User: The target is a bacterial regulatory protein, and the binder is a nanobody, each numbered sequentially along its chain.
Target sequence: MSTEGGDKLRSLVVEDEWAARNYLVELLDGSNLAQVTGAVASADEARELLLGDGRHAFDVVFLDVRLSGGRNEGLDIARALSALPQTPMLVLATAFNAHALEAYDLGVADYLLKPFTEQRVEQCLHRLRARRPKLEPSGPLRIAARRQKSLVFFDRDEVWAFEAAERLTRVHTAQGVFDVDLSLSAIEASFGRALARVHRNWLVNVAHIKEFERDSETRVWVGEGLMADGRGIHVPVARERAQQLRDMLLASAAGVRRRT
Starting nanobody, the first parent sequence: EVQLVESGGGLVQPGGSLRLSCAASGSIDDKTQMAWYRQAPGKGRELVAGIRRDFAPDYADSVKGRFTISRDNAKNTLYLQMNSLRPEDTAVYYCAFGRMRGYLSESLDYWGQGTLVTVSS
Every structure and outcome discussed here is computed; none of these binders has been made or tested, so all binding effects are predictions. Take the mutant Q33M/M100I, with one substitution in CDR1 and one in CDR3. If it were built, would it beat the parent sequence at binding the target?

Reply: Probably not; the two are predicted to be even, so the parent sequence stays. In the parent, the binder's Q33 rests against the target's N22, and M100 covers W18, A19, N22 and Y23. M33 adds contact with W18, while I100 gives up A19. All four side chains can pack against this surface, which may be why so little changes.

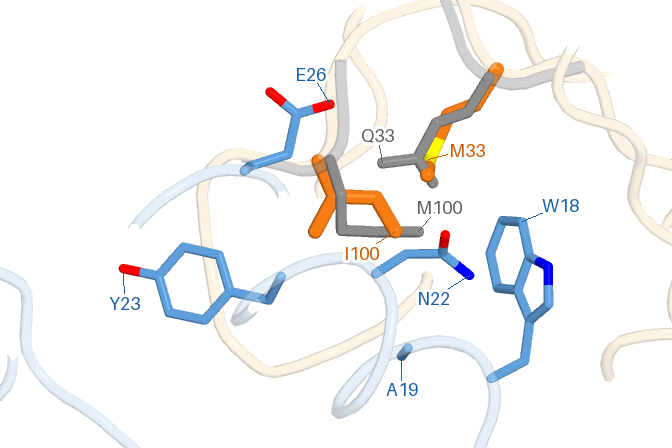
Q33M and M100I near target residues W18, A19, N22, Y23 and E26, with the old side chains in gray, the new ones in orange and the target's residues in blue. Each close-up shows one of several predicted models, with close polar atoms joined by dashes; the text follows the consensus of the predictions, so the two can differ.

User: Next is I51V/R52L/D58H, all in CDR2. Better binder, worse binder, or equivalent?

Reply: Better binder, by a large predicted margin, and all three substitutions carry forward. R52 forms a salt bridge with the target's D29; L52 gives that up and lies against N22 and V25 instead. D58 touches W18 and has a salt bridge with R21, whereas H58 keeps W18 and hydrogen-bonds to R21. V51, like I51, only grazes W18. Elsewhere, Q33 gains contact with W18, and R53 gains a hydrogen bond to the backbone of V36. Leucine's nonpolar side chain probably suits V25, but the three changes came together and can't be credited separately.

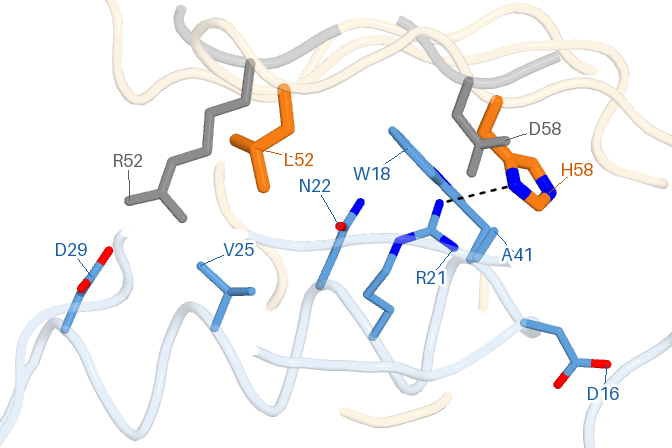
R52L and D58H beside target residues D16, W18, R21, N22, V25, D29 and A41.

User: Now V51L/H58W in CDR2 with Y103V in CDR3. Would swapping the parent sequence for this mutant improve the hit?

Reply: No, it is a predicted setback, and the parent sequence stays. W58 still covers W18 and hydrogen-bonds to the backbone of D16, but loses H58's hydrogen bond to R21. Y103 touches A20, Y23, P115 and F116 and hydrogen-bonds to F116's backbone; V103 keeps only Y23. L51 grazes W18 much as V51 does. Losing the polar link to R21 is one possible cost, though the model doesn't separate the three substitutions.

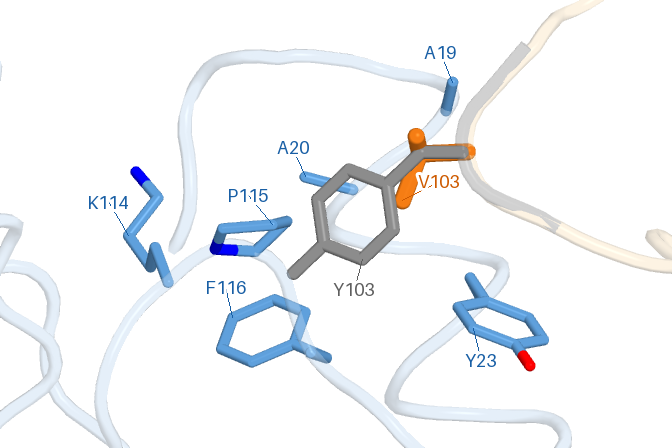
Y103V near target residues A19, A20, Y23, K114, P115 and F116.

User: A56P in CDR2 and S105D in CDR3 come together next. True or false: this mutant would boost affinity for the target?

Reply: True; affinity is predicted to go up, and both substitutions join the parent sequence. A56 only brushes the target's E45, while P56 packs against V40 and E45. Proline's larger nonpolar side chain offers V40 more to rest on, a likely contributor. S105 grazes A19, and D105 has no lasting contact, so its share is unclear. Y103 also loses its hydrogen bond to F116's backbone, evidently a tolerable loss in this combination.

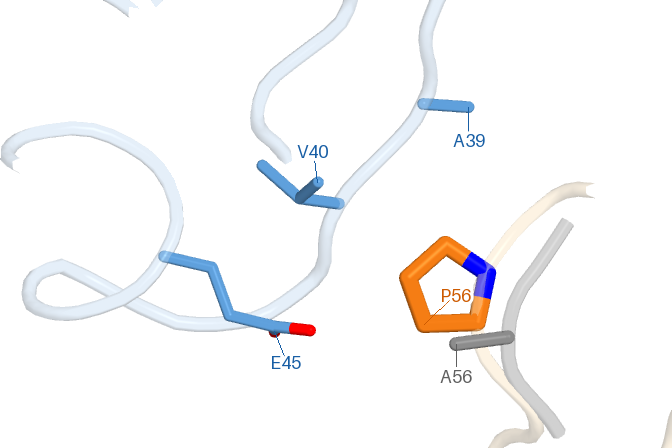
A56P beside target residues A39, V40 and E45.

User: Consider G50P/F55M in CDR2 plus G102F in CDR3. Does this mutant show enhanced affinity over the parent sequence?

Reply: No, it is predicted to be strongly diminished, and the parent sequence stays. In the parent, F55 lies against V36, G38 and A39, while G50 grazes W18 and G102 grazes Y23. With all three replaced, the model finds no dependable placement of the binder, so there are no new contacts to compare. Methionine lacks phenylalanine's aromatic ring, which may matter at 55, but changes at both glycines cloud the cause.

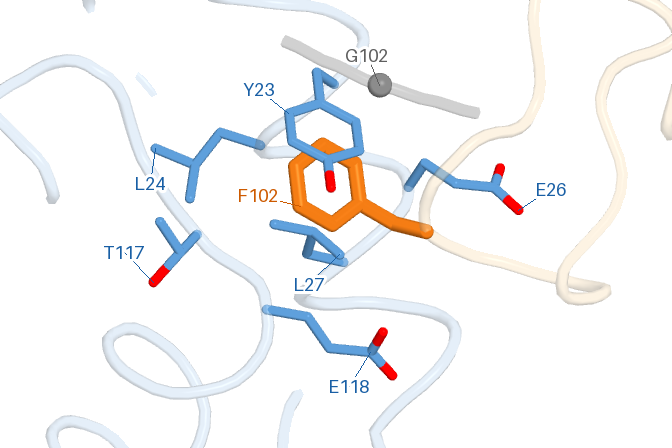
G102F laid onto the parent's pose, near target residues Y23, L24, E26, L27, T117 and E118.

User: What verdict would you give H58R/M100H, one substitution in CDR2 and one in CDR3?

Reply: Unfavourable; binding is predicted to go down, and the parent sequence is kept. R58 still covers W18, adds A41 and hydrogen-bonds to the backbone of D16, but loses H58's contact with R21. M100 covers A19, N22 and Y23, while H100 keeps only A19. F55 gains contact with T37, without rescuing the mutant. Histidine is more polar than methionine, which may suit this patch less, though the two effects remain tangled.

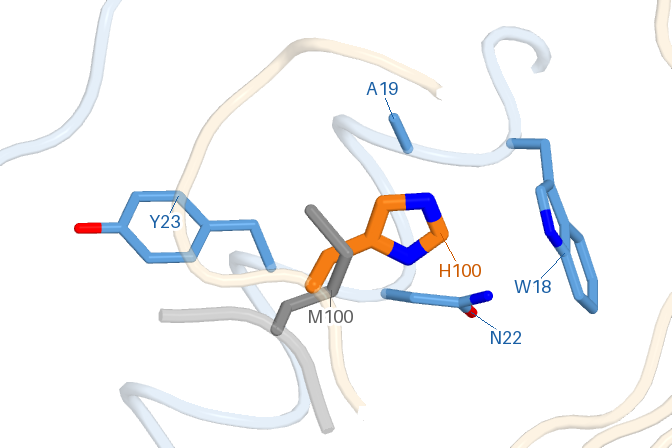
M100H near target residues W18, A19, N22 and Y23.

User: K31Y in CDR1 and R101N in CDR3 are paired next. If built, would this mutant beat the parent sequence?

Reply: Probably not; it is predicted to fall far short, and the parent sequence stays. K31 has no lasting contact with the target, and R101 only skims Y23. The mutant has no dependable modelled placement, so its contacts can't be read. Both substitutions remove a positive charge, a possible factor, but the parent's contacts don't explain so large a loss.

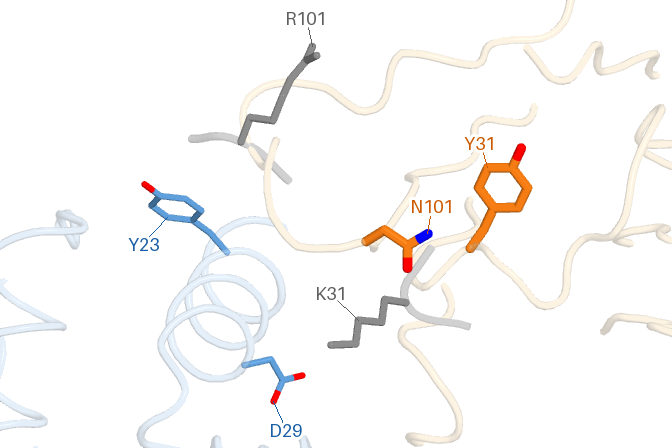
K31Y and R101N laid onto the parent's pose, beside target residues Y23 and D29.

User: How about G50A/F55L in CDR2 with G102K in CDR3: better binder, worse binder, or equivalent?

Reply: Worse binder, by a large predicted margin, so nothing is carried forward. F55's place against V36, G38 and A39 passes to a leucine, which is nonpolar but has no aromatic ring. A50 replaces a glycine that grazes W18, and K102 one that grazes Y23. Again the binder has no reliable modelled position. Loss of the ring is a plausible reason, not an isolated one.

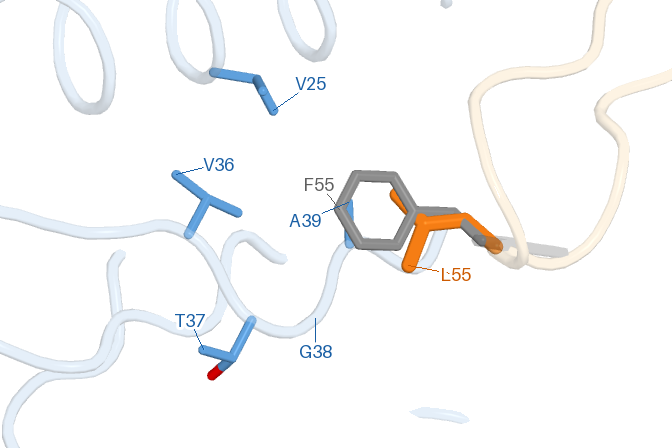
F55L laid onto the parent's pose, near target residues V25, V36, T37, G38 and A39.

User: Q33L in CDR1 joins L52I and H58D in CDR2. Would swapping the parent sequence for this mutant improve the hit?

Reply: No, it is a large predicted setback, and the parent sequence stays. Q33 hydrogen-bonds to W18 and N22 and also covers W18; L52 lies against N22; H58 touches W18 and hydrogen-bonds to R21. No trustworthy arrangement emerges for the mutant. Leucine and isoleucine can't make Q33's side-chain hydrogen bonds, but that doesn't account for the scale of the loss. D58 paired with R21 in the starting design, so the contacts leave the cause open.

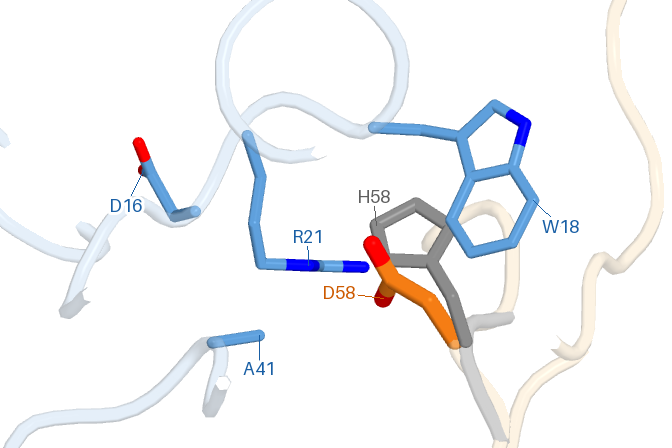
H58D laid onto the parent's pose, beside target residues D16, W18, R21 and A41.

User: F55Q in CDR2 and G102F in CDR3 are next. True or false: this mutant would boost affinity?

Reply: False; affinity is predicted to go down sharply, and the parent sequence is kept. Q55 takes over from a phenylalanine that rests on V36, G38 and A39, and F102 from a glycine that only grazes Y23. The model can't place this mutant with confidence. Glutamine is polar and has no ring, so it probably suits that largely nonpolar patch poorly, but G102F may share the blame.

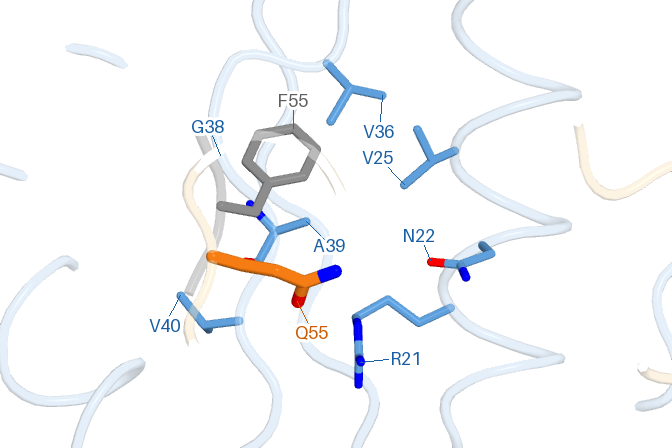
F55Q near target residues R21, N22, V25, V36, G38, A39 and V40.

User: Take G50R/V51R in CDR2 and Y103W in CDR3. Does this mutant show enhanced affinity over the parent sequence?

Reply: No, it is predicted to be greatly diminished, and the parent sequence stays. G50 and V51 each graze W18, while Y103 covers A20, Y23, P115 and F116. The mutant's placement is too uncertain to show what replaces those contacts. Two bulky, charged arginines where small side chains sat may crowd the W18 area; the effect of W103 can't be separated.

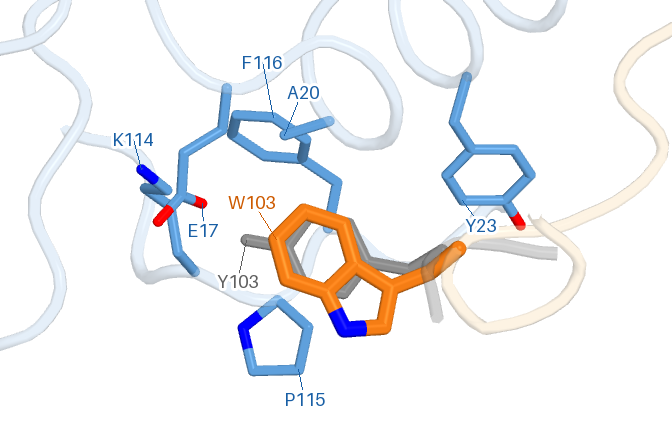
Y103W beside target residues E17, A20, Y23, K114, P115 and F116.

User: What verdict would you give V51T in CDR2 with M100H/R101W in CDR3?

Reply: Unfavourable; binding is predicted to go down, so the parent sequence is kept. H100 again keeps only A19 of M100's three contacts, though its own backbone gains a hydrogen bond to E26. T51 grazes W18 as V51 does, and W101 skims Y23 as R101 does. Meanwhile R99 loses its salt bridge with E26. That lost charge pairing is a likely cost, alongside the thinner contact at 100.

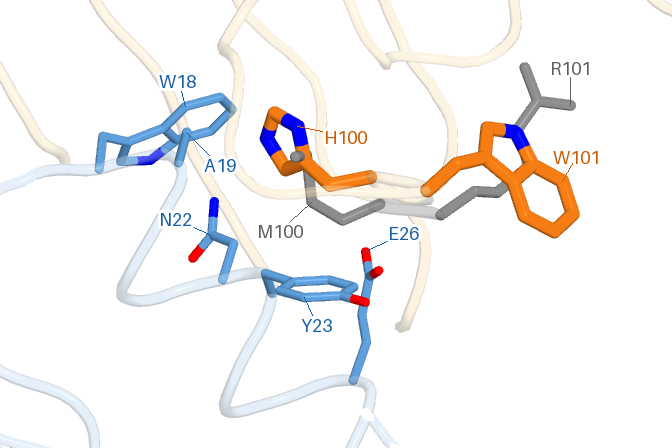
M100H and R101W near target residues W18, A19, N22, Y23 and E26.

User: Q33R/A35L in CDR1 and R99E in CDR3 follow. If built, would this mutant beat the parent sequence?

Reply: Probably not; it is predicted to fall far short, and the parent sequence stays. Q33 hydrogen-bonds to W18 and N22, A35 grazes W18, and R99 forms a salt bridge with E26. No dependable pose replaces these. E99 would put a negative charge where a positive one had paired with the target's negative E26, a likely reason for trouble, though the other two substitutions may add to it.

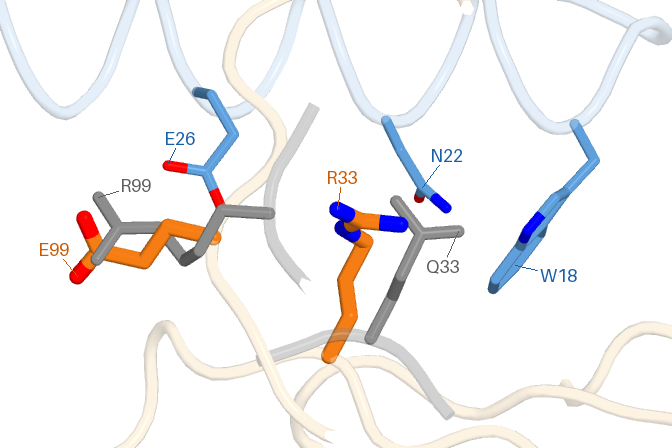
Q33R and R99E beside target residues W18, N22 and E26.

User: Now Q33I in CDR1 with G102V/Y103P in CDR3. Better binder, worse binder, or equivalent?

Reply: Better binder, by a plain predicted margin, and all three substitutions are carried forward. I33 gives up Q33's hydrogen bonds but packs against both W18 and N22. V102 grazes Y23 as G102 does, and P103 keeps only Y23 of Y103's four contacts. Y37 gains a hydrogen bond to W18, while L52 loses N22. Isoleucine's nonpolar side chain probably suits W18's aromatic ring, but the gain belongs to the set.

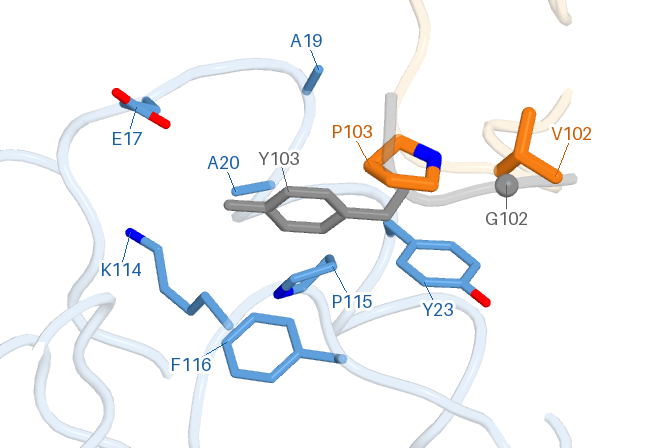
G102V and Y103P near target residues E17, A19, A20, Y23, K114, P115 and F116.

User: Which design is best overall, and what does this target want from a binder?

Reply: This last mutant is the overall best, predicted to bind far better than the starting design.
Final sequence: EVQLVESGGGLVQPGGSLRLSCAASGSIDDKTIMAWYRQAPGKGRELVAGVLRDFPPHYADSVKGRFTISRDNAKNTLYLQMNSLRPEDTAVYYCAFGRMRVPLDESLDYWGQGTLVTVSS

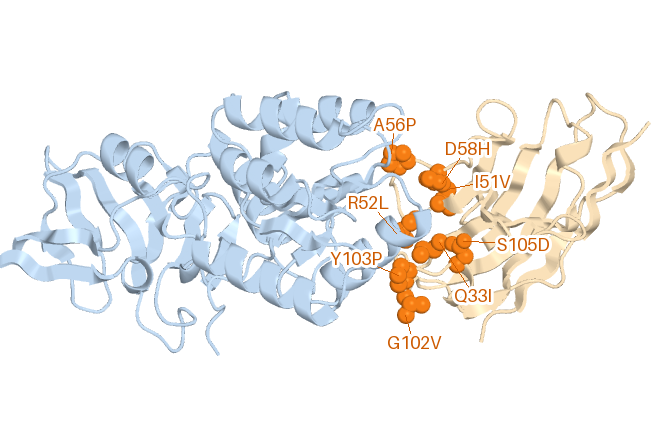
The whole final complex, with the target in pale blue, the binder in pale orange and the side chains that differ from the start as orange spheres.

The predictions favor nonpolar side chains around W18 and N22: isoleucine at 33, supported by L47, and methionine at 100, where histidine appears in two weaker mutants. Leucine at 33 fails only in company, so it isn't ruled out alone. At 58, histidine does best, touching W18 and R21; tryptophan and arginine both lose R21 in weaker mutants.

F55 sits against V36, T37, G38 and A39, and P56 against V40 and E45. Keeping phenylalanine at 55 looks wise: methionine, leucine and glutamine all accompany large losses, though always alongside a change at G102. Valine at 102 is tolerated in the final set.

Positive charge suits the acidic residues: R99 and R101 pair with E26, and R53 with D29. Avoid a negative charge at 99, and be wary of replacing R101. G50 is best left alone, since every mutant that changes it fares far worse, never in isolation. At 103, proline's single contact with Y23 suffices in the best design, so more contacts don't always mean stronger predicted binding.